# Minibinder against a Bacteriovoracales ribosomal subunit interface protein

The starting design was a helical minibinder of 94 residues, modelled with its second and third helices lying across a β-sheet of the target, a ribosomal subunit interface protein from Bacteriovoracales.

Target sequence: MKCTITFRNLDHTEALDNKIKTKSEKLTKFLGPEATIKWVCWVEKKKQYAEAIVAHKSNSFIAKAESEDLYKTMDIVLDKISGQIEHAR

Starting design: NNELLLELLDKERKKSAKTFKAAIKKAGKKSKEVKEYYDFLFELAEKAAKGGNQKSIEMLIDYQEKRDDKENAPPKNAFISFLKAILAVILAAQ

A model of the two together, with the target as the first chain:
Amino acid sequence: MKCTITFRNLDHTEALDNKIKTKSEKLTKFLGPEATIKWVCWVEKKKQYAEAIVAHKSNSFIAKAESEDLYKTMDIVLDKISGQIEHAR
Amino acid sequence: NNELLLELLDKERKKSAKTFKAAIKKAGKKSKEVKEYYDFLFELAEKAAKGGNQKSIEMLIDYQEKRDDKENAPPKNAFISFLKAILAVILAAQ
Repeated sequence: MKCTITFRNLDHTEALDNKIKTKSEKLTKFLGPEATIKWVCWVEKKKQYAEAIVAHKSNSFIAKAESEDLYKTMDIVLDKISGQIEHAR
Repeated sequence: NNELLLELLDKERKKSAKTFKAAIKKAGKKSKEVKEYYDFLFELAEKAAKGGNQKSIEMLIDYQEKRDDKENAPPKNAFISFLKAILAVILAAQ
């Protein structure tokens, strides 16, 4: 799965990048290796936001979430996207 | 009717490229990141439209209209205009 990540007002580190890529592999079991995901992460008003856009063939899946912890936020986003994929089946 | 659909989608994509180019100049700092984000979305929307996937285009419109536009309003609005135009093309081809 191709994974791209943009941080709007956060520093980009290799460790953070690897963690996000590992979490994104959760979707490979649903979509296979040809799917793509793009993450945008930012902080606003003491909350950690994440947005993911997933493309597979002609299908699009997109979700956003926020929490006090970025990794928790990303898990919420992935759960929302997994639900969208299941309903599209 | 597929040949007409593809021709109309191509016309809308060319039109949007000019509009988006002007809009991205207004994004200021971080315009490269904003452009990369929307370049991805344009490709995704075009693939969906070529597949006749009305539902994906409608979902993108709804999502983008609800998205916070304070920092990136011009390129966001240009993309929404494109989405609405290609949705109209898809609906007309049905």

From helix 2, Tyr37, Phe40, Leu41 and Leu44 covered a patch around the target's Lys38, Val40, Ile53 and Ala55. From helix 3, Met59 and Tyr63 rested on the target's Ile62. The binder's Tyr37, Tyr63 and Arg67 made polar contacts with target Glu51, while its Asn53 hydrogen-bonded to target Ser58 and Asn59. All structures and binding changes described here came from computer prediction, and none was measured at the bench.

1. E33Y/L44F was predicted to bind more weakly than the starting design. The binder's Glu33 had rested on target Thr6, and its Leu44 on target Ala55 and Ser60. The mutant could not be placed reliably. Aromatic rings may have been too bulky for these sites, but the two edits were not tested apart.

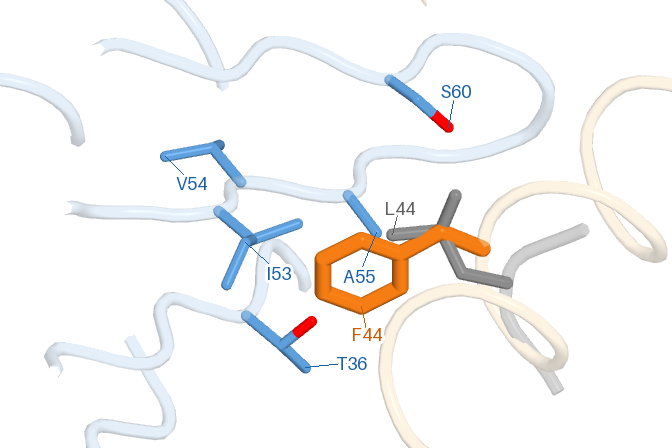
L44F beside target Ile53, Ala55 and Ser60, with the old side chain gray, the new one orange and target residues blue, as in all close-ups. Here and below, any dashes link polar atoms that lie close in one sampled model; a bond that most other predictions lack is treated as absent in the text.

2. Y63S also weakened predicted binding. Tyr63 in helix 3 had hydrogen-bonded to target Glu51 and lain against target Ile62 and Ala63. The mutant's position was uncertain. Serine keeps a hydroxyl, but probably lacked the reach and surface to replace the ring.

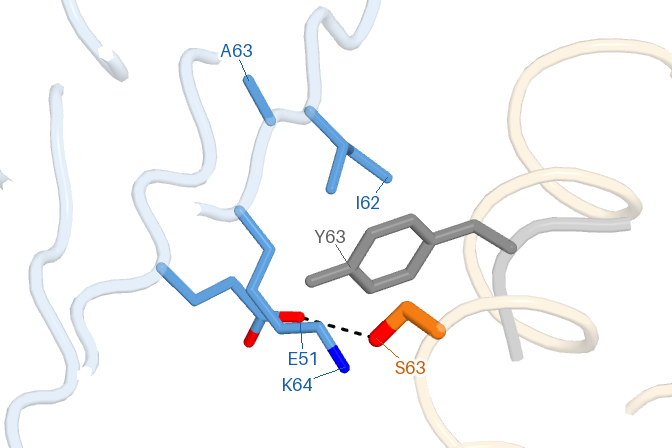
Y63S with target Glu51, Ile62, Ala63 and Lys64.

3. L6V/K55R was predicted to bind more tightly and became the current lead. Position 6 in helix 1 had no lasting target contact before or after. In helix 3, Arg55 just grazed target Ala88, where Lys55 had held nothing steadily. So small a change in contacts did not explain the gain.

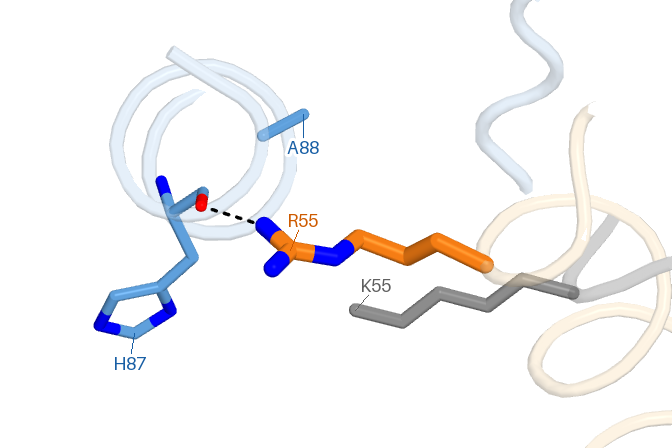
K55R near target His87 and Ala88.

4. With Y37L/N53I, predicted binding was far weaker than in the current lead, and no dependable binding mode emerged. The binder's Tyr37 had touched target Glu51 and Ile53, and its loop residue Asn53 had hydrogen-bonded to target Ser58 and Asn59. Leucine has no ring and isoleucine's side chain cannot form hydrogen bonds, so either edit could have been responsible.

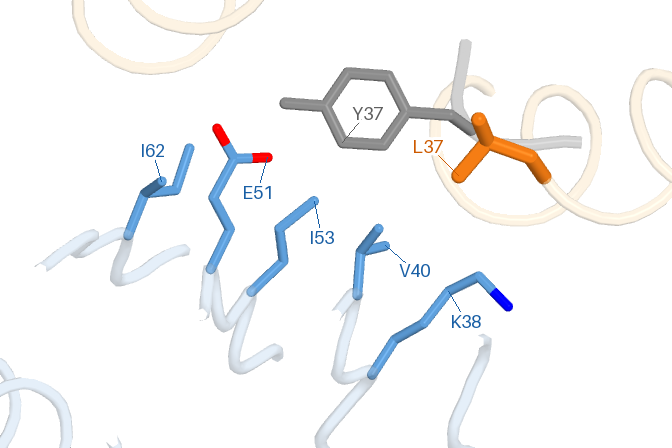
Y37L among target Lys38, Val40, Glu51 and Ile53.

5. E33D/L44E was likewise predicted to bind much more weakly, with no settled position on the target. Aspartate shortened the side chain that had reached target Thr6. Glutamate put a charge where Leu44 had covered target Ala55 and Ser60. Burying that charge was a plausible cost, though it was not isolated.

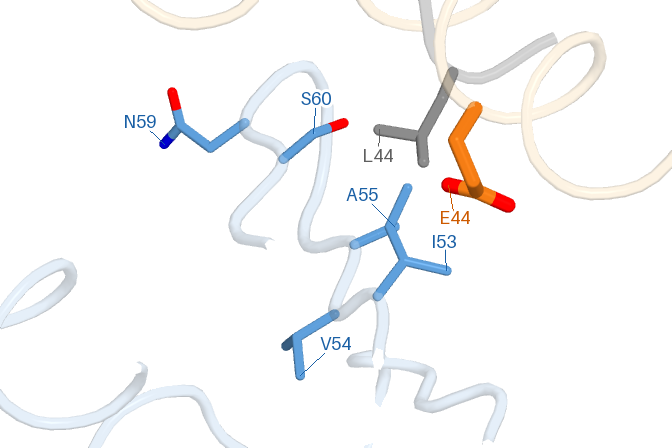
L44E facing target Ile53, Ala55 and Ser60.

6. Y63I sharply weakened predicted binding. In the current lead, Tyr63 hydrogen-bonded to target Glu51 and lay along target residues Ile62 to Lys64. The mutant's placement was unreliable. Together with the serine result, this suggested that neither a small polar group nor a branched hydrophobic one could stand in for a ring with a polar tip.

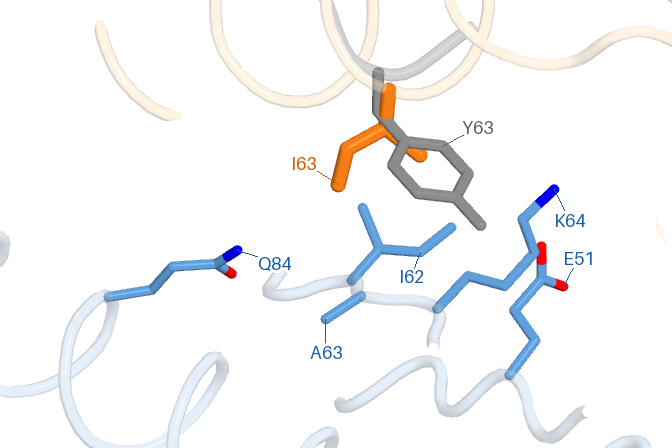
Y63I laid onto the earlier design's pose, with target Glu51, Ile62, Ala63 and Lys64.

7. M59Q was predicted to bind more tightly and was carried forward. Met59 in helix 3 had leaned on target Ser60 and Phe61, whereas Gln59 hydrogen-bonded to Gln84 on a target helix. An amide of similar length apparently suited this partly polar spot, even though binder Tyr37 lost its packing against target Glu51, and binder Tyr63 its packing against target Lys64.

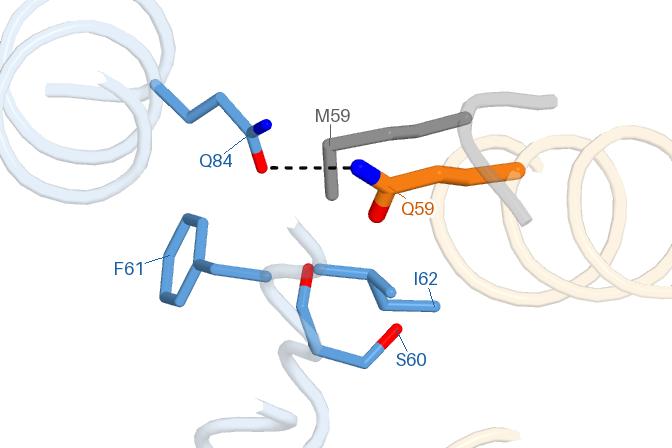
M59Q with target Ser60, Phe61, Ile62 and Gln84.

8. For L41F/L44F/Q59V, the prediction was much weaker binding, without a trustworthy arrangement of the complex. Valine could not keep Gln59's hydrogen bond to target Gln84. The phenylalanines added bulk where Leu41 had brushed target Ile53 and Leu44 had met target Ala55 and Ser60. Both mutants containing L44F had fared poorly, but each carried other edits.

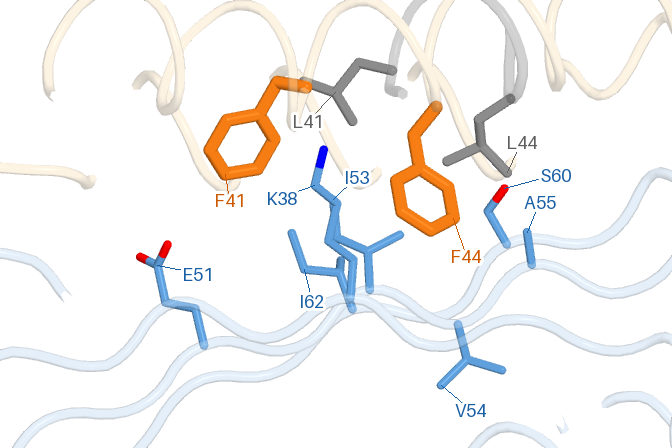
L41F and L44F opposite target Ile53, Ala55, Ser60 and Ile62.

9. Y37F/L44V/S81E tightened predicted binding and became the current lead. Phe37 lay on target Lys38, Val40 and Ile53 just as Tyr37 had, so the hydroxyl appeared dispensable. Val44 kept the contact with target Ala55 but not with Ser60. Position 81 in helix 4 remained out of steady contact. Smaller nonpolar side chains may have fitted the sheet better, but no single edit could be credited.

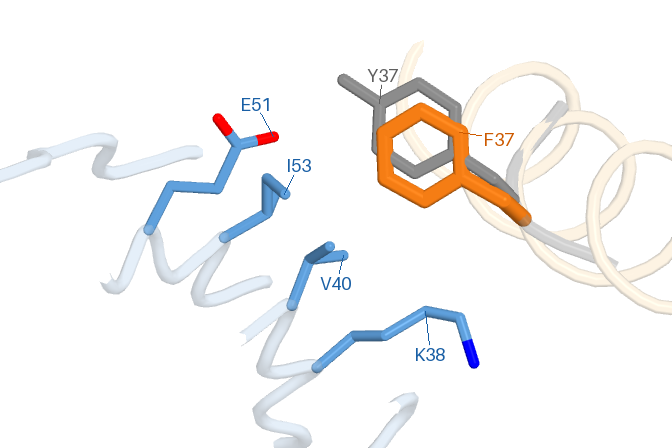
Y37F against target Lys38, Val40, Glu51 and Ile53.

10. E7A left predicted binding about the same and was not kept. Neither glutamate nor alanine at this helix 1 position engaged the target, consistent with the charge there mattering little.

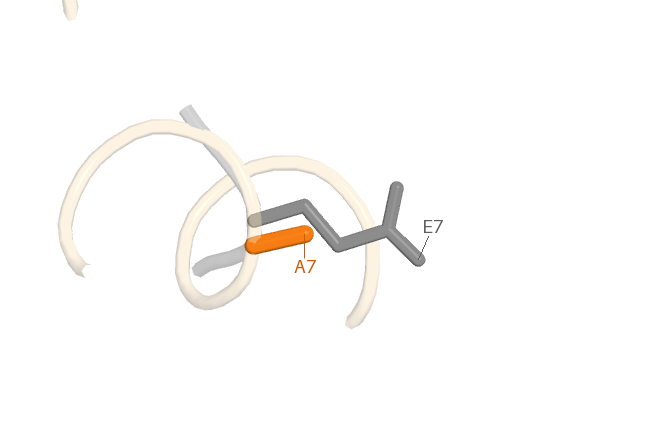
E7A, with no target residue close enough to be drawn.

11. F40Q was predicted to bind far more weakly. Phe40 in helix 2 had covered target Lys38 and Ile53, and with glutamine there the binder had no well-defined placement. The ring probably supplied essential nonpolar surface against the isoleucine and the hydrocarbon stem of the lysine.

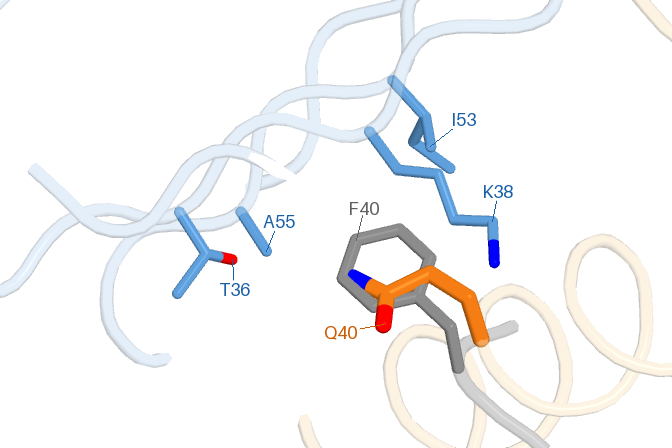
F40Q over target Thr36, Lys38, Ile53 and Ala55.

12. D39E/P74K was predicted to bind more tightly, and both edits were kept. Neither position, in helices 2 and 4 respectively, held a steady target contact before or after. Elsewhere, binder Arg55 gained a hydrogen bond to target Asn59 and packing against target Phe61. Binder Leu41 lost its packing on target Ile53, and binder Gln59 lost a hydrogen bond to target Ser60. The benefit was presumably indirect, perhaps because glutamate and lysine generally suit helices better than aspartate and proline.

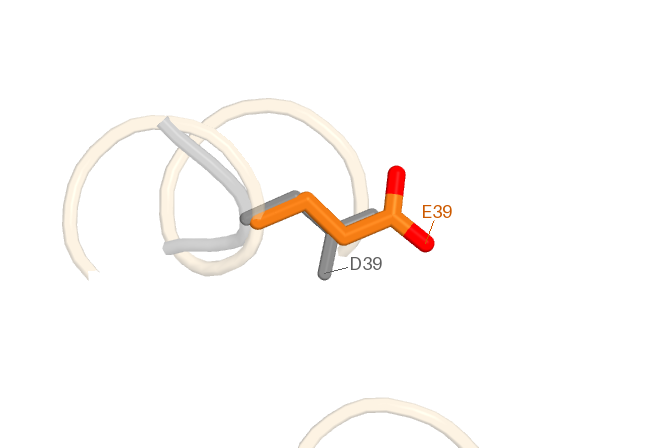
D39E, with no target residue near enough to be shown.

13. K47N/I57V made no appreciable difference to predicted binding, so the current lead stood. Asn47 in helix 2 skimmed the target's loop at Lys57 and Ser58, as Lys47 had. Binder position 57 in helix 3 had no regular contact with either side chain.

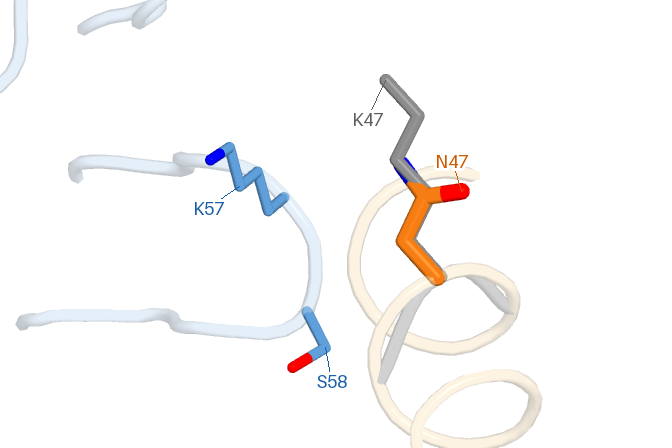
K47N next to target Lys57 and Ser58.

14. L41N/N53R was predicted to bind much more weakly. Asn41, like Leu41, only brushed target Ile53. Arg53 still hydrogen-bonded to target Ser58 and Asn59, but lacked Asn53's bond to the Ser58 backbone. Binder Arg55 also lost its hold on target Asn59, Ser60 and Phe61, although binder Lys30 gained a bond to the backbone of target Arg8. The longer arginine may have unsettled the loop contacts, or Asn41 may have disturbed helix 2.

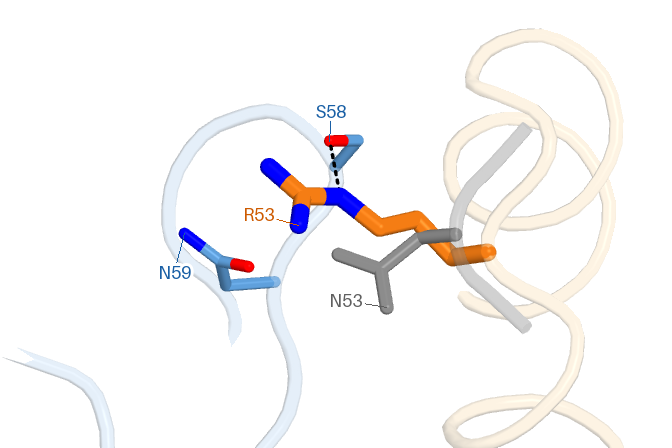
N53R with target Ser58 and Asn59.

15. K47N alone was predicted to bind about as tightly as the current lead and was not adopted. The glancing contact with target Lys57 and Ser58 persisted, suggesting that this peripheral position did not need its positive charge.

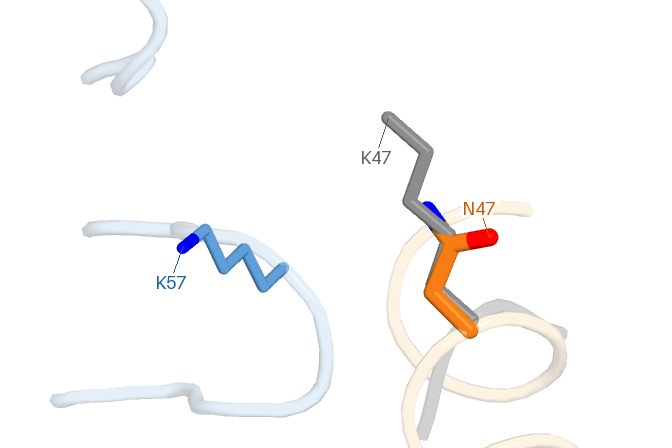
K47N near target Lys57.

16. A48I greatly weakened predicted binding. Ala48 in helix 2 had only just reached target Ser58, and Ile48 pressed against it. Meanwhile, binder Asn53 lost a hydrogen bond to that serine, and binder Arg55 lost contacts with target Asn59 and Phe61. The extra bulk probably wedged the target's loop away from its polar partners.

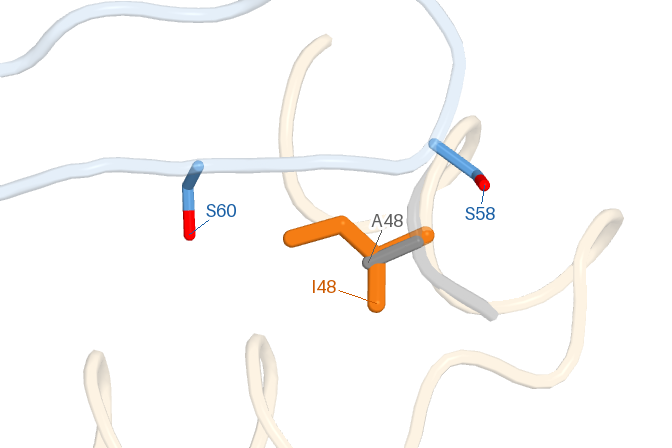
A48I beside target Ser58 and Ser60.

17. R55P/Y63H was predicted to bind more weakly. Pro55 kept none of Arg55's contacts with target Asn59, Ser60 and Phe61, and proline can also strain a helix. His63 still hydrogen-bonded to target Glu51 and touched target Ile53 and Ile62, but no longer packed against Glu51. Other contacts shifted in both directions, including the loss of a bond from binder Asn53 to target Ser58. Losing the arginine seemed the larger change, but the edits were not separated.

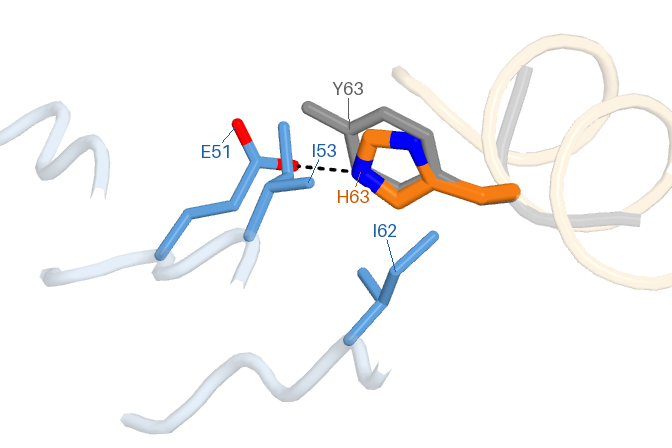
Y63H with target Glu51, Ile53 and Ile62.

The best design overall was mutant 12, which carried L6V/Y37F/D39E/L44V/K55R/M59Q/P74K/S81E. It was predicted to bind far more tightly than the starting design, and its interface was modelled with confidence.

Final design: NNELLVELLDKERKKSAKTFKAAIKKAGKKSKEVKEFYEFLFEVAEKAAKGGNQRSIEQLIDYQEKRDDKENAKPKNAFIEFLKAILAVILAAQ

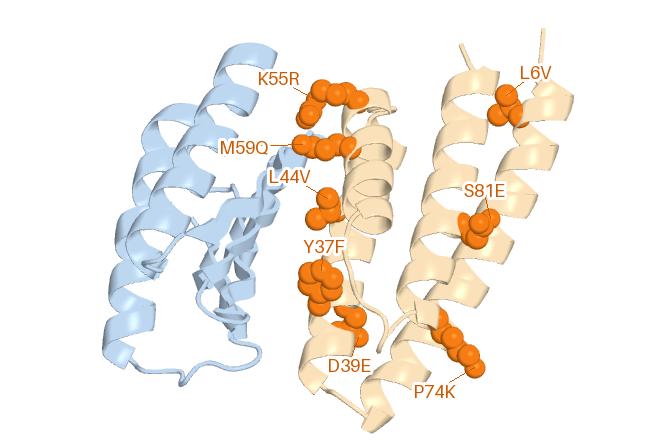
The whole final complex, with the target pale blue, the binder pale orange and side chains that differ from the start as orange spheres.

The predictions favored a nonpolar patch on helix 2, with aromatic rings at binder positions 37 and 40 over target Lys38, Val40 and Ile53, and a compact hydrophobic residue at 44 over target Ala55. On helix 3 they favored Tyr63, which both covered target Ile53 and Ile62 and hydrogen-bonded to target Glu51. Binder Arg67 formed a salt bridge with the same glutamate, but was never varied.

Around this core, the preferred binder side chains were polar: Asn53 for target Ser58 and Asn59, Arg55 for target Asn59 through Phe61, and Gln59 for target Gln84. Binder position 48 appeared to need a small residue, while positions 7, 47 and 57 tolerated the changes tried.

The clearest things to avoid, by prediction, were replacing Phe40 with a polar side chain, removing the ring at 63 and adding bulk at 48. Aromatic or charged residues at 44, and replacements for Asn53, also accompanied weaker predicted binding, though always alongside other edits.